# Mutating a minibinder against a DUF982 protein

The target is a DUF982 domain-containing protein from the Rhizobium/Agrobacterium group.

Target sequence: MMVIDTTFKPVWPVPVRIKTAAGSSAHVRGPEDALQCMAHSWPTKQGTEFESAWLSCMRMLKRQARCDDAREAFVTAALKANVLVL

Starting binder: SEEKKDEAFDEVGKAMLKFFIKHEKDKGKPVDEKEKNELVKKIIEAEKKYGLYSKESEEKLLKLTLLLLSKSEPDIMTVLIRMMYLFADIIENV

Predicted starting complex, target first:
């Protein structure tokens, strides 16, 4: 029936914490988690930093060796949007 | 080349961003079938532009369009992520 298929998603070594729309926080562990947060937990889904984070995260979904660039772009967008939790 | 794959990802990612933003502005309305077809067309055009096109990729992308039409999965971001994973798997095998 099902072939051996693990849905592997890239992760970055250090999670990023952000505020969610519900007022709690979430750990963003990689580009897929980041895209979900940008879709559902961002106050304003526009701007250069948001677009850069979107593109970097999409670009890195299968290319784990470049996860650091996507993480940096996501952190920059989270700072701009005032959702980053230190 | 890896640069071609990176450029293709960027072009597709921009198309998906525009599609997502339109969907967000039209929240509460069904996703227009024309817009779904335009997104798939832009992905195929990106594959052709960067030498990554195959008939298999077109068939897989059409199957994903049917998933969007089902309305049983209302989370557009989840669908876009799955489409990008499919795109990534296709171009990594070229």
């Amino acid at each position: 029936m099902m072939v051996i298929d693990t849905t592997f998603k890239p992760v970055w070594p250090v999670p990023v914490r952000i505020k969610t729309a519900a007022g709690s926080s979430a750990h963003v562990r990689g580009p897929e988690d980041a895209l979900q947060c940008m879709a559902h937990s961002w106050p304003t889904k526009q701007g250069t930093e948001f677009e850069s984070a979107w593109l970097s995260c999409m670009r890195m979904l299968k290319r784990q060796a470049r996860c650091d660039d996507a993480r940096e772009a996501f952190v920059t967008a989270a700072l701009k949007a005032n959702v980053l939790v230190l | 080349s890896e640069e071609k794959k990176d450029e293709a990802f960027d072009e597709v990612g921009k198309a998906m961003l525009k599609f997502f933003i339109k969907h967000e502005k039209d929240k509460g309305k069904p996703v227009d079938e024309k817009e779904k077809n335009e997104l798939v067309k832009k992905i195929i055009e990106a594959e052709k532009k960067y030498g990554l096109y195959s008939k298999e990729s077109e068939e897989k992308l059409l199957k994903l369009t049917l998933l969007l039409l089902s309305k049983s999965e209302p989370d557009i971001m989840t669908v876009l992520i799955r489409m990008m994973y499919l795109f990534a798997d296709i171009i990594e095998n070229v």

All structures here are predicted, and the binding outcomes are computed from them rather than measured.

## Mutant 1: D10Q

The D10Q variant should bind far less tightly than the incumbent, the starting design. Asp10, on binder helix 1, forms a salt bridge with target Arg59. Glutamine stays polar but gives up the charge, which may explain why the model cannot place this mutant reliably.

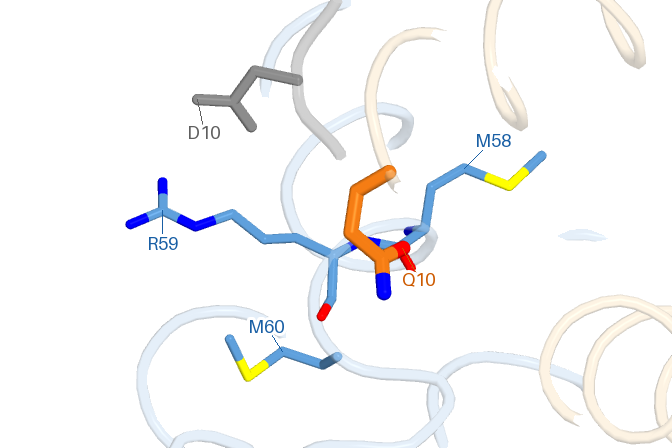
D10Q overlaid on the earlier pose near target Arg59, with the old side chain gray, the new one orange and target residues blue. Only one of the repeated predictions is pictured each time, with dashes for its possible hydrogen bonds; the text counts only contacts that most of the models share.

## Mutant 2: E2D/D10Y/D75Y

E2D/D10Y/D75Y appears to impair predicted binding severely, leaving no dependable pose. Binder Glu2 has no steady contact, but the tyrosines replace two acidic partners: Asp10 for target Arg59, and the loop residue Asp75, which hydrogen-bonds to target His40. Either loss could matter.

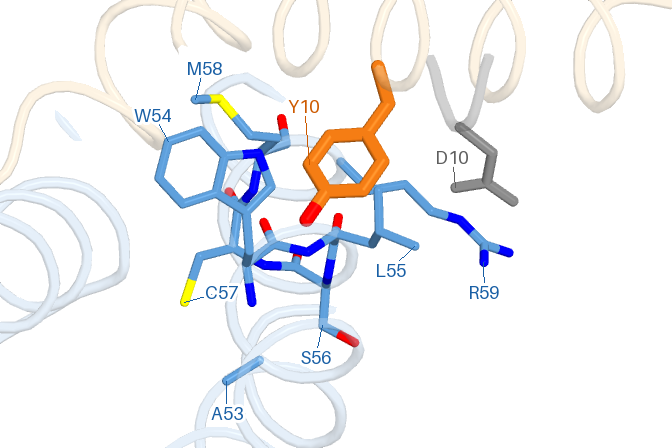
D10Y overlaid on the earlier pose near target Leu55, Met58 and Arg59.

## Mutant 3: M16F/I81Y/E92R

With M16F/I81Y/E92R, predicted affinity falls far below the incumbent's, and docking is uncertain. Binder Met16 only grazes target Trp54 and Met58, and Glu92 lacks a steady partner. Ile81, on helix 4, packs against target Glu32 and Leu35, where tyrosine may be too bulky, though no mutation is isolated.

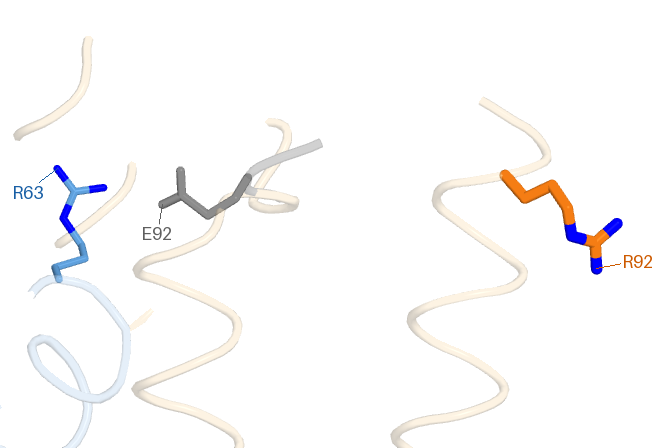
E92R overlaid on the earlier pose beside target Arg63.

## Mutant 4: F20I

The F20I variant should bind much more weakly than the incumbent. Phe20, on helix 1, rests against target Ala39, Lys45 and Trp54. Branched isoleucine may fit this space poorly, but there is no trustworthy pose to check.

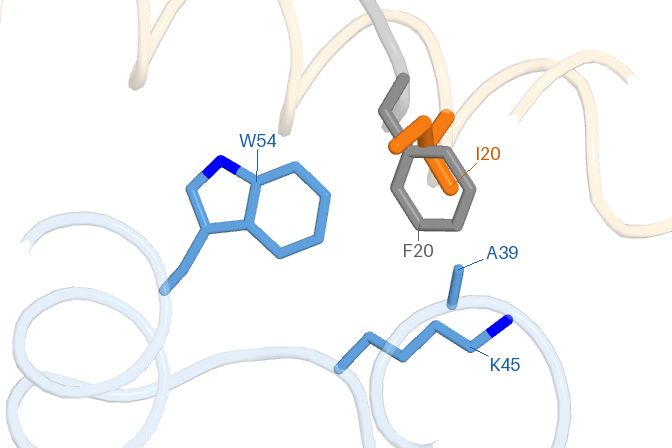
F20I with target Ala39, Lys45 and Trp54.

## Mutant 5: K14F/L17F/E24M

K14F/L17F/E24M is predicted to impair binding greatly, and the complex is not modelled convincingly. In the incumbent, Lys14 lies against target Leu55, Leu17 against target Phe50, Glu51 and Trp54, and Glu24 pairs with target Lys45. Methionine cannot keep that salt bridge, but the three effects are inseparable here.

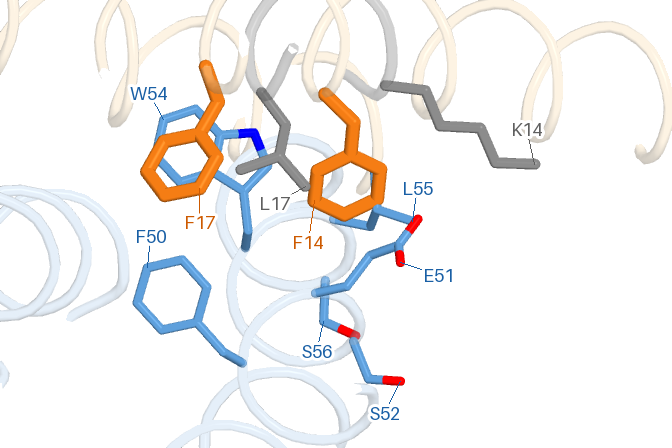
K14F and L17F overlaid on the earlier pose near target Phe50, Glu51, Trp54 and Leu55.

## Mutant 6: M84F

For M84F, computed affinity is lower than the incumbent's. Both side chains pack from helix 4 onto target Met58 and Leu61. However, binder Phe9 loses target Arg59 and binder Ile21 loses target Lys45, suggesting that the rigid ring disturbs how helix 1 sits.

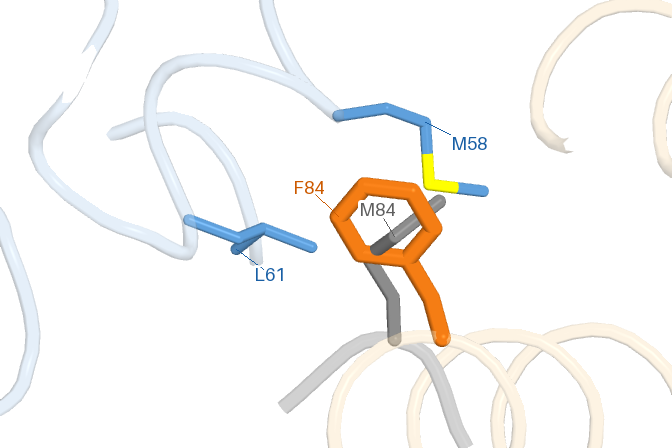
M84F with target Met58 and Leu61.

## Mutant 7: G13I

The G13I variant should bind far less tightly than the incumbent. The backbone of binder Gly13 hydrogen-bonds to target Trp54. A branched side chain may obstruct that close approach in this background, and no reliable pose emerges.

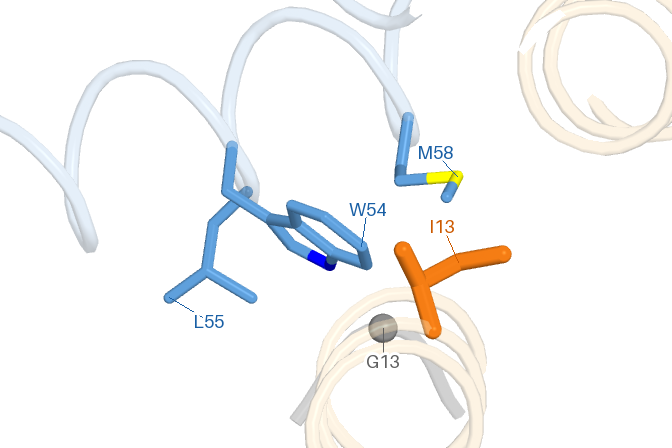
G13I overlaid on the earlier pose near target Trp54, Leu55 and Met58.

## Mutant 8: L17K/F20Y/E24Q

L17K/F20Y/E24Q appears to weaken modelled binding sharply, with the binder's placement unresolved. It puts a charge at position 17 and a hydroxyl at 20, both beside target Trp54, and neutralizes the partner of target Lys45. Any of these could contribute.

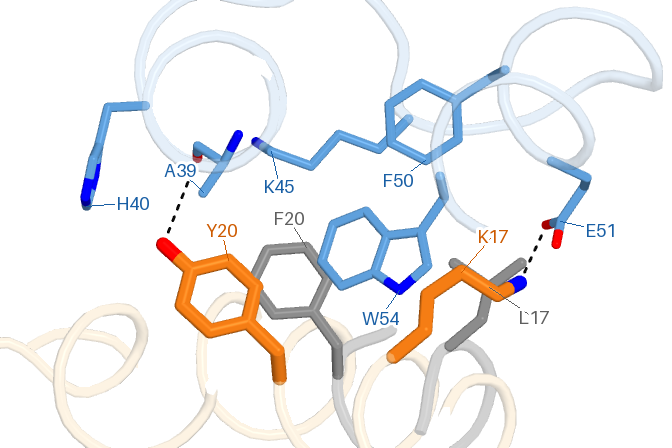
L17K and F20Y with target Ala39, Lys45, Phe50 and Trp54.

## Mutant 9: D6E

With D6E, predicted affinity drops far below the incumbent's, and no pose is convincing. Binder Asp6 only brushes target Arg59, and glutamate keeps its charge while adding one methylene. The contacts do not explain so large a loss.

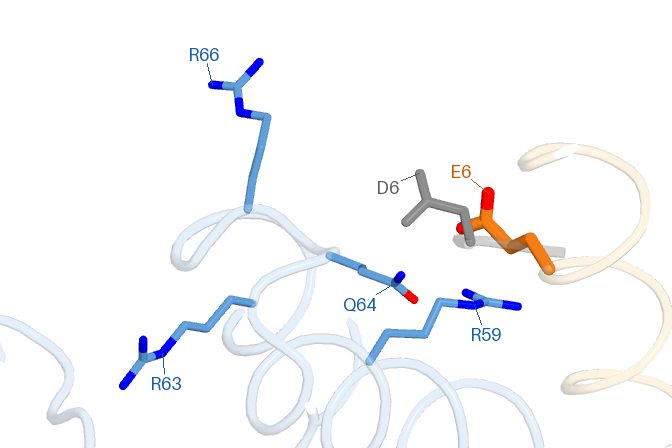
D6E with target Arg59, Arg63, Gln64 and Arg66.

## Mutant 10: F20K

The F20K variant should bind about as well as the incumbent, which stays. Lysine keeps target Ala39 but gives up Lys45 and Trp54, while binder Ala88 loses target Lys62. Its flexible chain may adapt where isoleucine does not. A ring here is apparently dispensable.

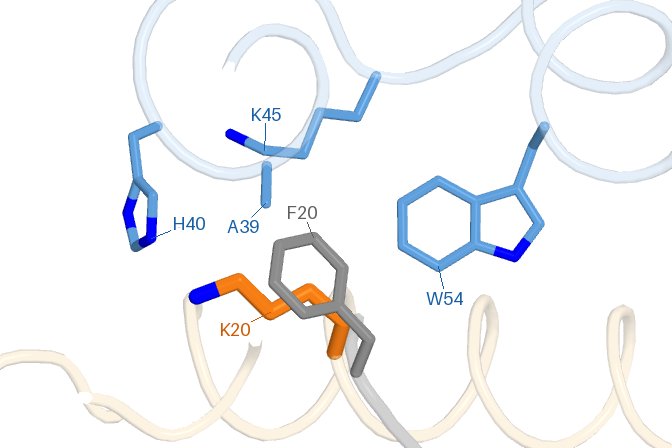
F20K with target Ala39, His40, Lys45 and Trp54.

## Mutant 11: E2D/F9L/D89H

E2D/F9L/D89H is predicted to impair binding heavily and gives no settled pose. Of these binder residues, only Phe9 has a steady contact, lying against target Arg59. Leucine removes that aromatic face, but the other two mutations cannot be excluded as causes.

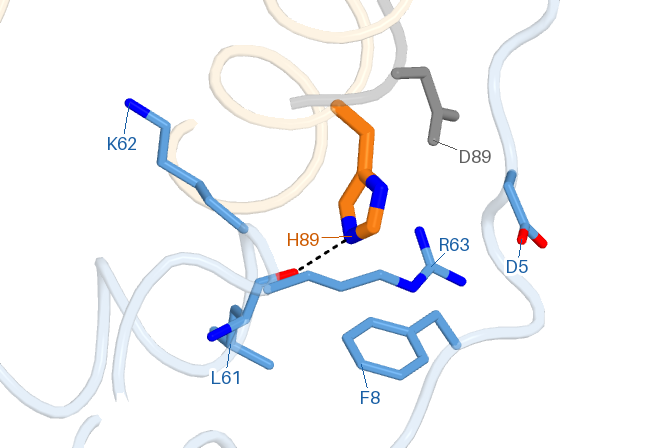
D89H with target Asp5, Phe8, Lys62 and Arg63.

## Mutant 12: L17F

For L17F, predicted affinity rises, and this mutant becomes the incumbent. Phenylalanine keeps leucine's contacts with target Phe50, Glu51 and Trp54, and its broader face probably suits the two aromatic neighbors. Binder Met16 now packs on target Trp54, and binder Phe20 on target Phe50. The Gly13 hydrogen bond goes, as does the packing of Phe20 and Ile21 on target Lys45. Mutant 5's loss therefore seems to involve K14F, E24M or the combination.

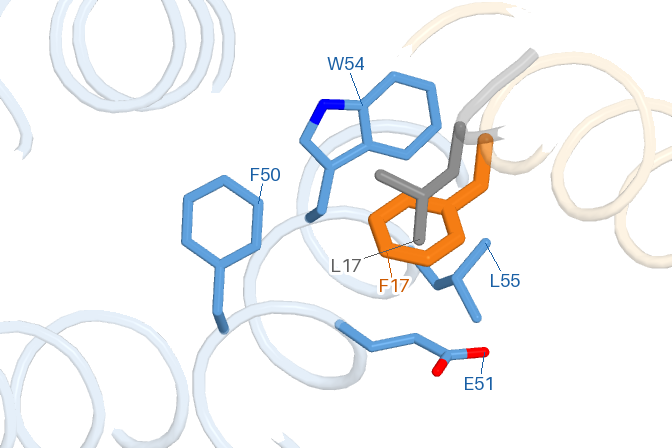
L17F with target Phe50, Glu51, Trp54 and Leu55.

## Mutant 13: F17L/F20Y/E24R

The F17L/F20Y/E24R variant should bind far less tightly than the new incumbent, and its docking is unreliable. It undoes the gain at 17, adds a hydroxyl near target Ala39, Phe50 and Trp54, and turns the salt bridge with target Lys45 into a likely repulsion. Their separate costs are unknown.

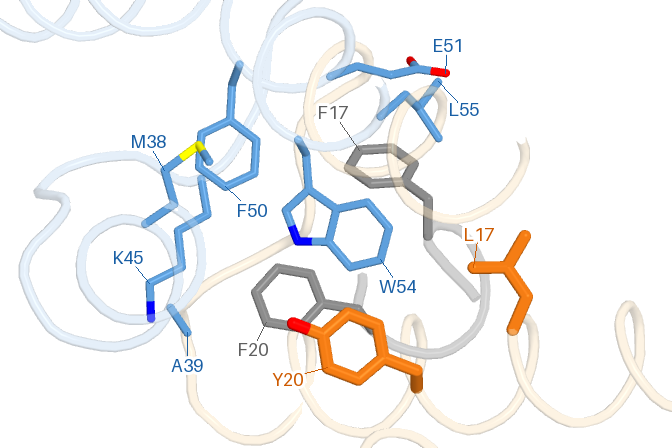
F17L and F20Y overlaid on the earlier pose near target Ala39, Phe50 and Trp54.

## Mutant 14: G13W/K14V/I21E

G13W/K14V/I21E appears to damage predicted binding badly, yielding no credible pose. Binder Gly13 sits just off target Trp54 and Leu55, where tryptophan may not fit. Valine also shortens the side chain resting on target Leu55, and glutamate adds charge where Ile21 skims target Lys45 and Phe50.

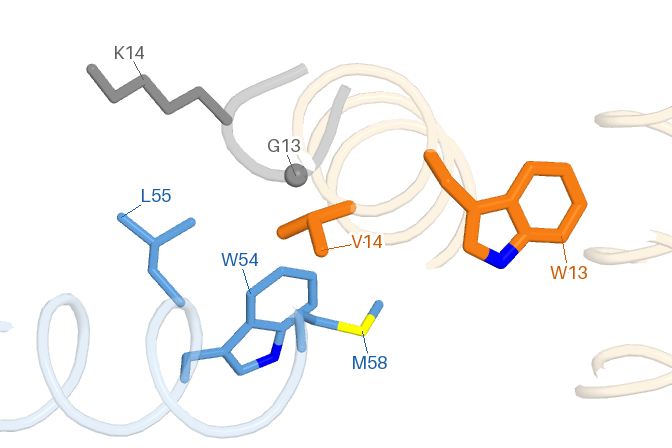
G13W and K14V overlaid on the earlier pose near target Trp54, Leu55 and Met58.

## Mutant 15: F9E/G13I/Y85K

With F9E/G13I/Y85K, predicted affinity increases, and all three mutations join L17F in the incumbent. Phe9 lay against target Arg59 and Lys62; Glu9 keeps Lys62 and forms a salt bridge with it. Ile13 packs on target Leu55, Met58 and Arg59, where glycine offered little. On helix 4, Lys85 retains tyrosine's packing on target Glu32 and Leu61, trades a hydrogen bond to Glu32 for a salt bridge, and hydrogen-bonds to the backbone of target Phe8.

Binder Phe17 gains target Leu55 as binder Lys14 loses it, and binder Asp6 gives up a salt bridge to target Lys62. No single mutation earns the credit. Since G13I fares badly in mutant 7, its fit probably depends on the accompanying changes.

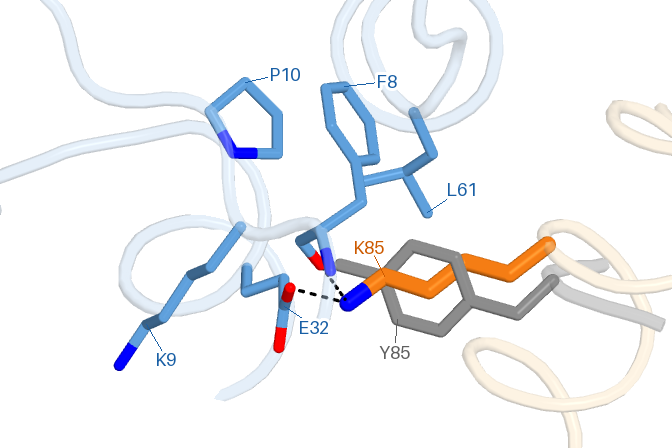
Y85K with target Phe8, Glu32 and Leu61.

## Mutant 16: E9D

The E9D variant should bind less tightly than the incumbent. The shorter acid keeps both the packing and the salt bridge with target Lys62. Binder Met84, Leu86 and Asp89 even gain contacts, with target Lys62, Ile4 and the Asp5 backbone respectively. The contacts do not explain the decline, though aspartate's weaker helix preference might.

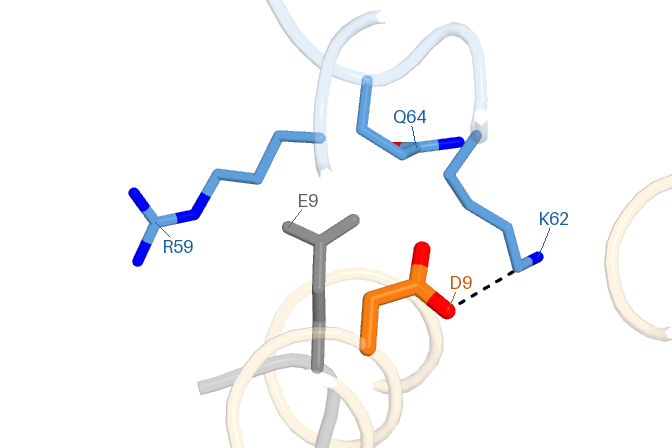
E9D with target Arg59, Lys62 and Gln64.

## Mutant 17: K60A

K60A is predicted to impair binding greatly, leaving the pose in doubt. Binder Lys60, on helix 3, has no steady target contact, so the interface offers no explanation.

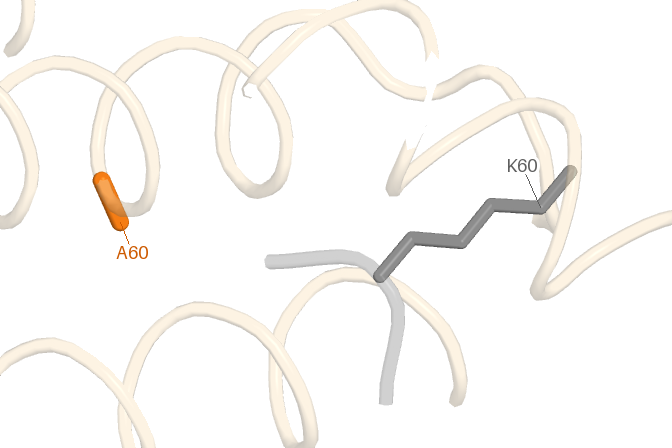
K60A overlaid on the earlier pose, with no target residue close enough to draw.

## Mutant 18: V12A/E24D/D89L

For V12A/E24D/D89L, computed affinity is far below the incumbent's. Binder position 12 has no steady contact either way. Asp24 loses glutamate's hold on target Lys45, and Leu89 exchanges a salt bridge with target Arg63 for packing on target Ile4 and Asp5.

The binder shifts, bringing its Lys36 to target Ile4 and its Tyr53 to target Lys62. Its Glu9 and Asp10 salt bridges break, and Ile13 leaves target Leu55. The new contacts apparently cannot repay the loss of four charge pairs.

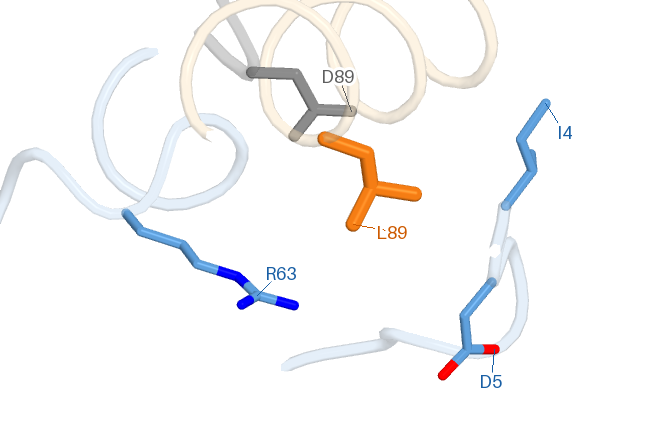
D89L with target Ile4, Asp5 and Arg63.

## What the predictions favor

The best design is mutant 15, carrying F9E/G13I/L17F/Y85K. Its interface is modelled confidently, and it is predicted to bind far better than the start.

Final binder: SEEKKDEAEDEVIKAMFKFFIKHEKDKGKPVDEKEKNELVKKIIEAEKKYGLYSKESEEKLLKLTLLLLSKSEPDIMTVLIRMMKLFADIIENV

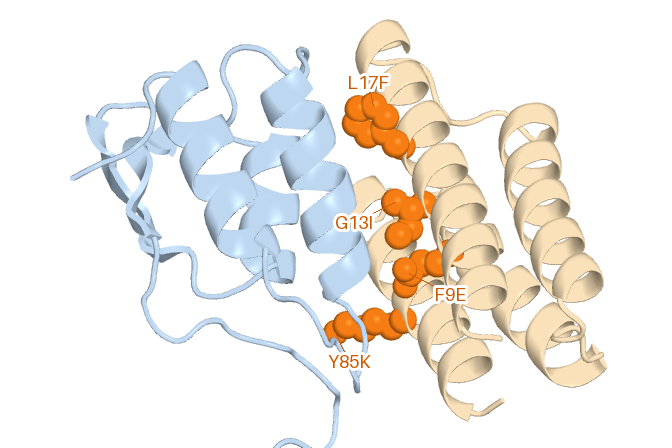
The final complex, with the target pale blue, the binder pale orange and side chains that differ from the start as orange spheres.

The predictions favor a nonpolar center built from binder helices 1 and 4, covering target Leu35, Phe50, Trp54, Leu55, Met58 and Leu61. Phenylalanine beats leucine at 17, methionine beats phenylalanine at 84, and Ile13 suits the final combination. Binder Met16, Phe20, Met77, Leu80 and Ile81 complete the packing, with lysine tolerated at 20 in the starting background.

Around this center, the models favor complementary charges: binder Glu9, Asp10, Glu24 and Asp89 meet target Lys62, Arg59, Lys45 and Arg63, while binder Lys85 meets target Glu32. Binder Asp75 and Thr78 hydrogen-bond to target His40 and Gln36.

The changes to avoid are neutralizing Asp10, shortening Glu9, isoleucine at 20 and phenylalanine at 84. Replacing Glu24 also fares badly, though it is tested only in combinations. Even the mild D6E and the remote K60A carry large predicted costs, so positions with little target contact cannot be assumed free to change.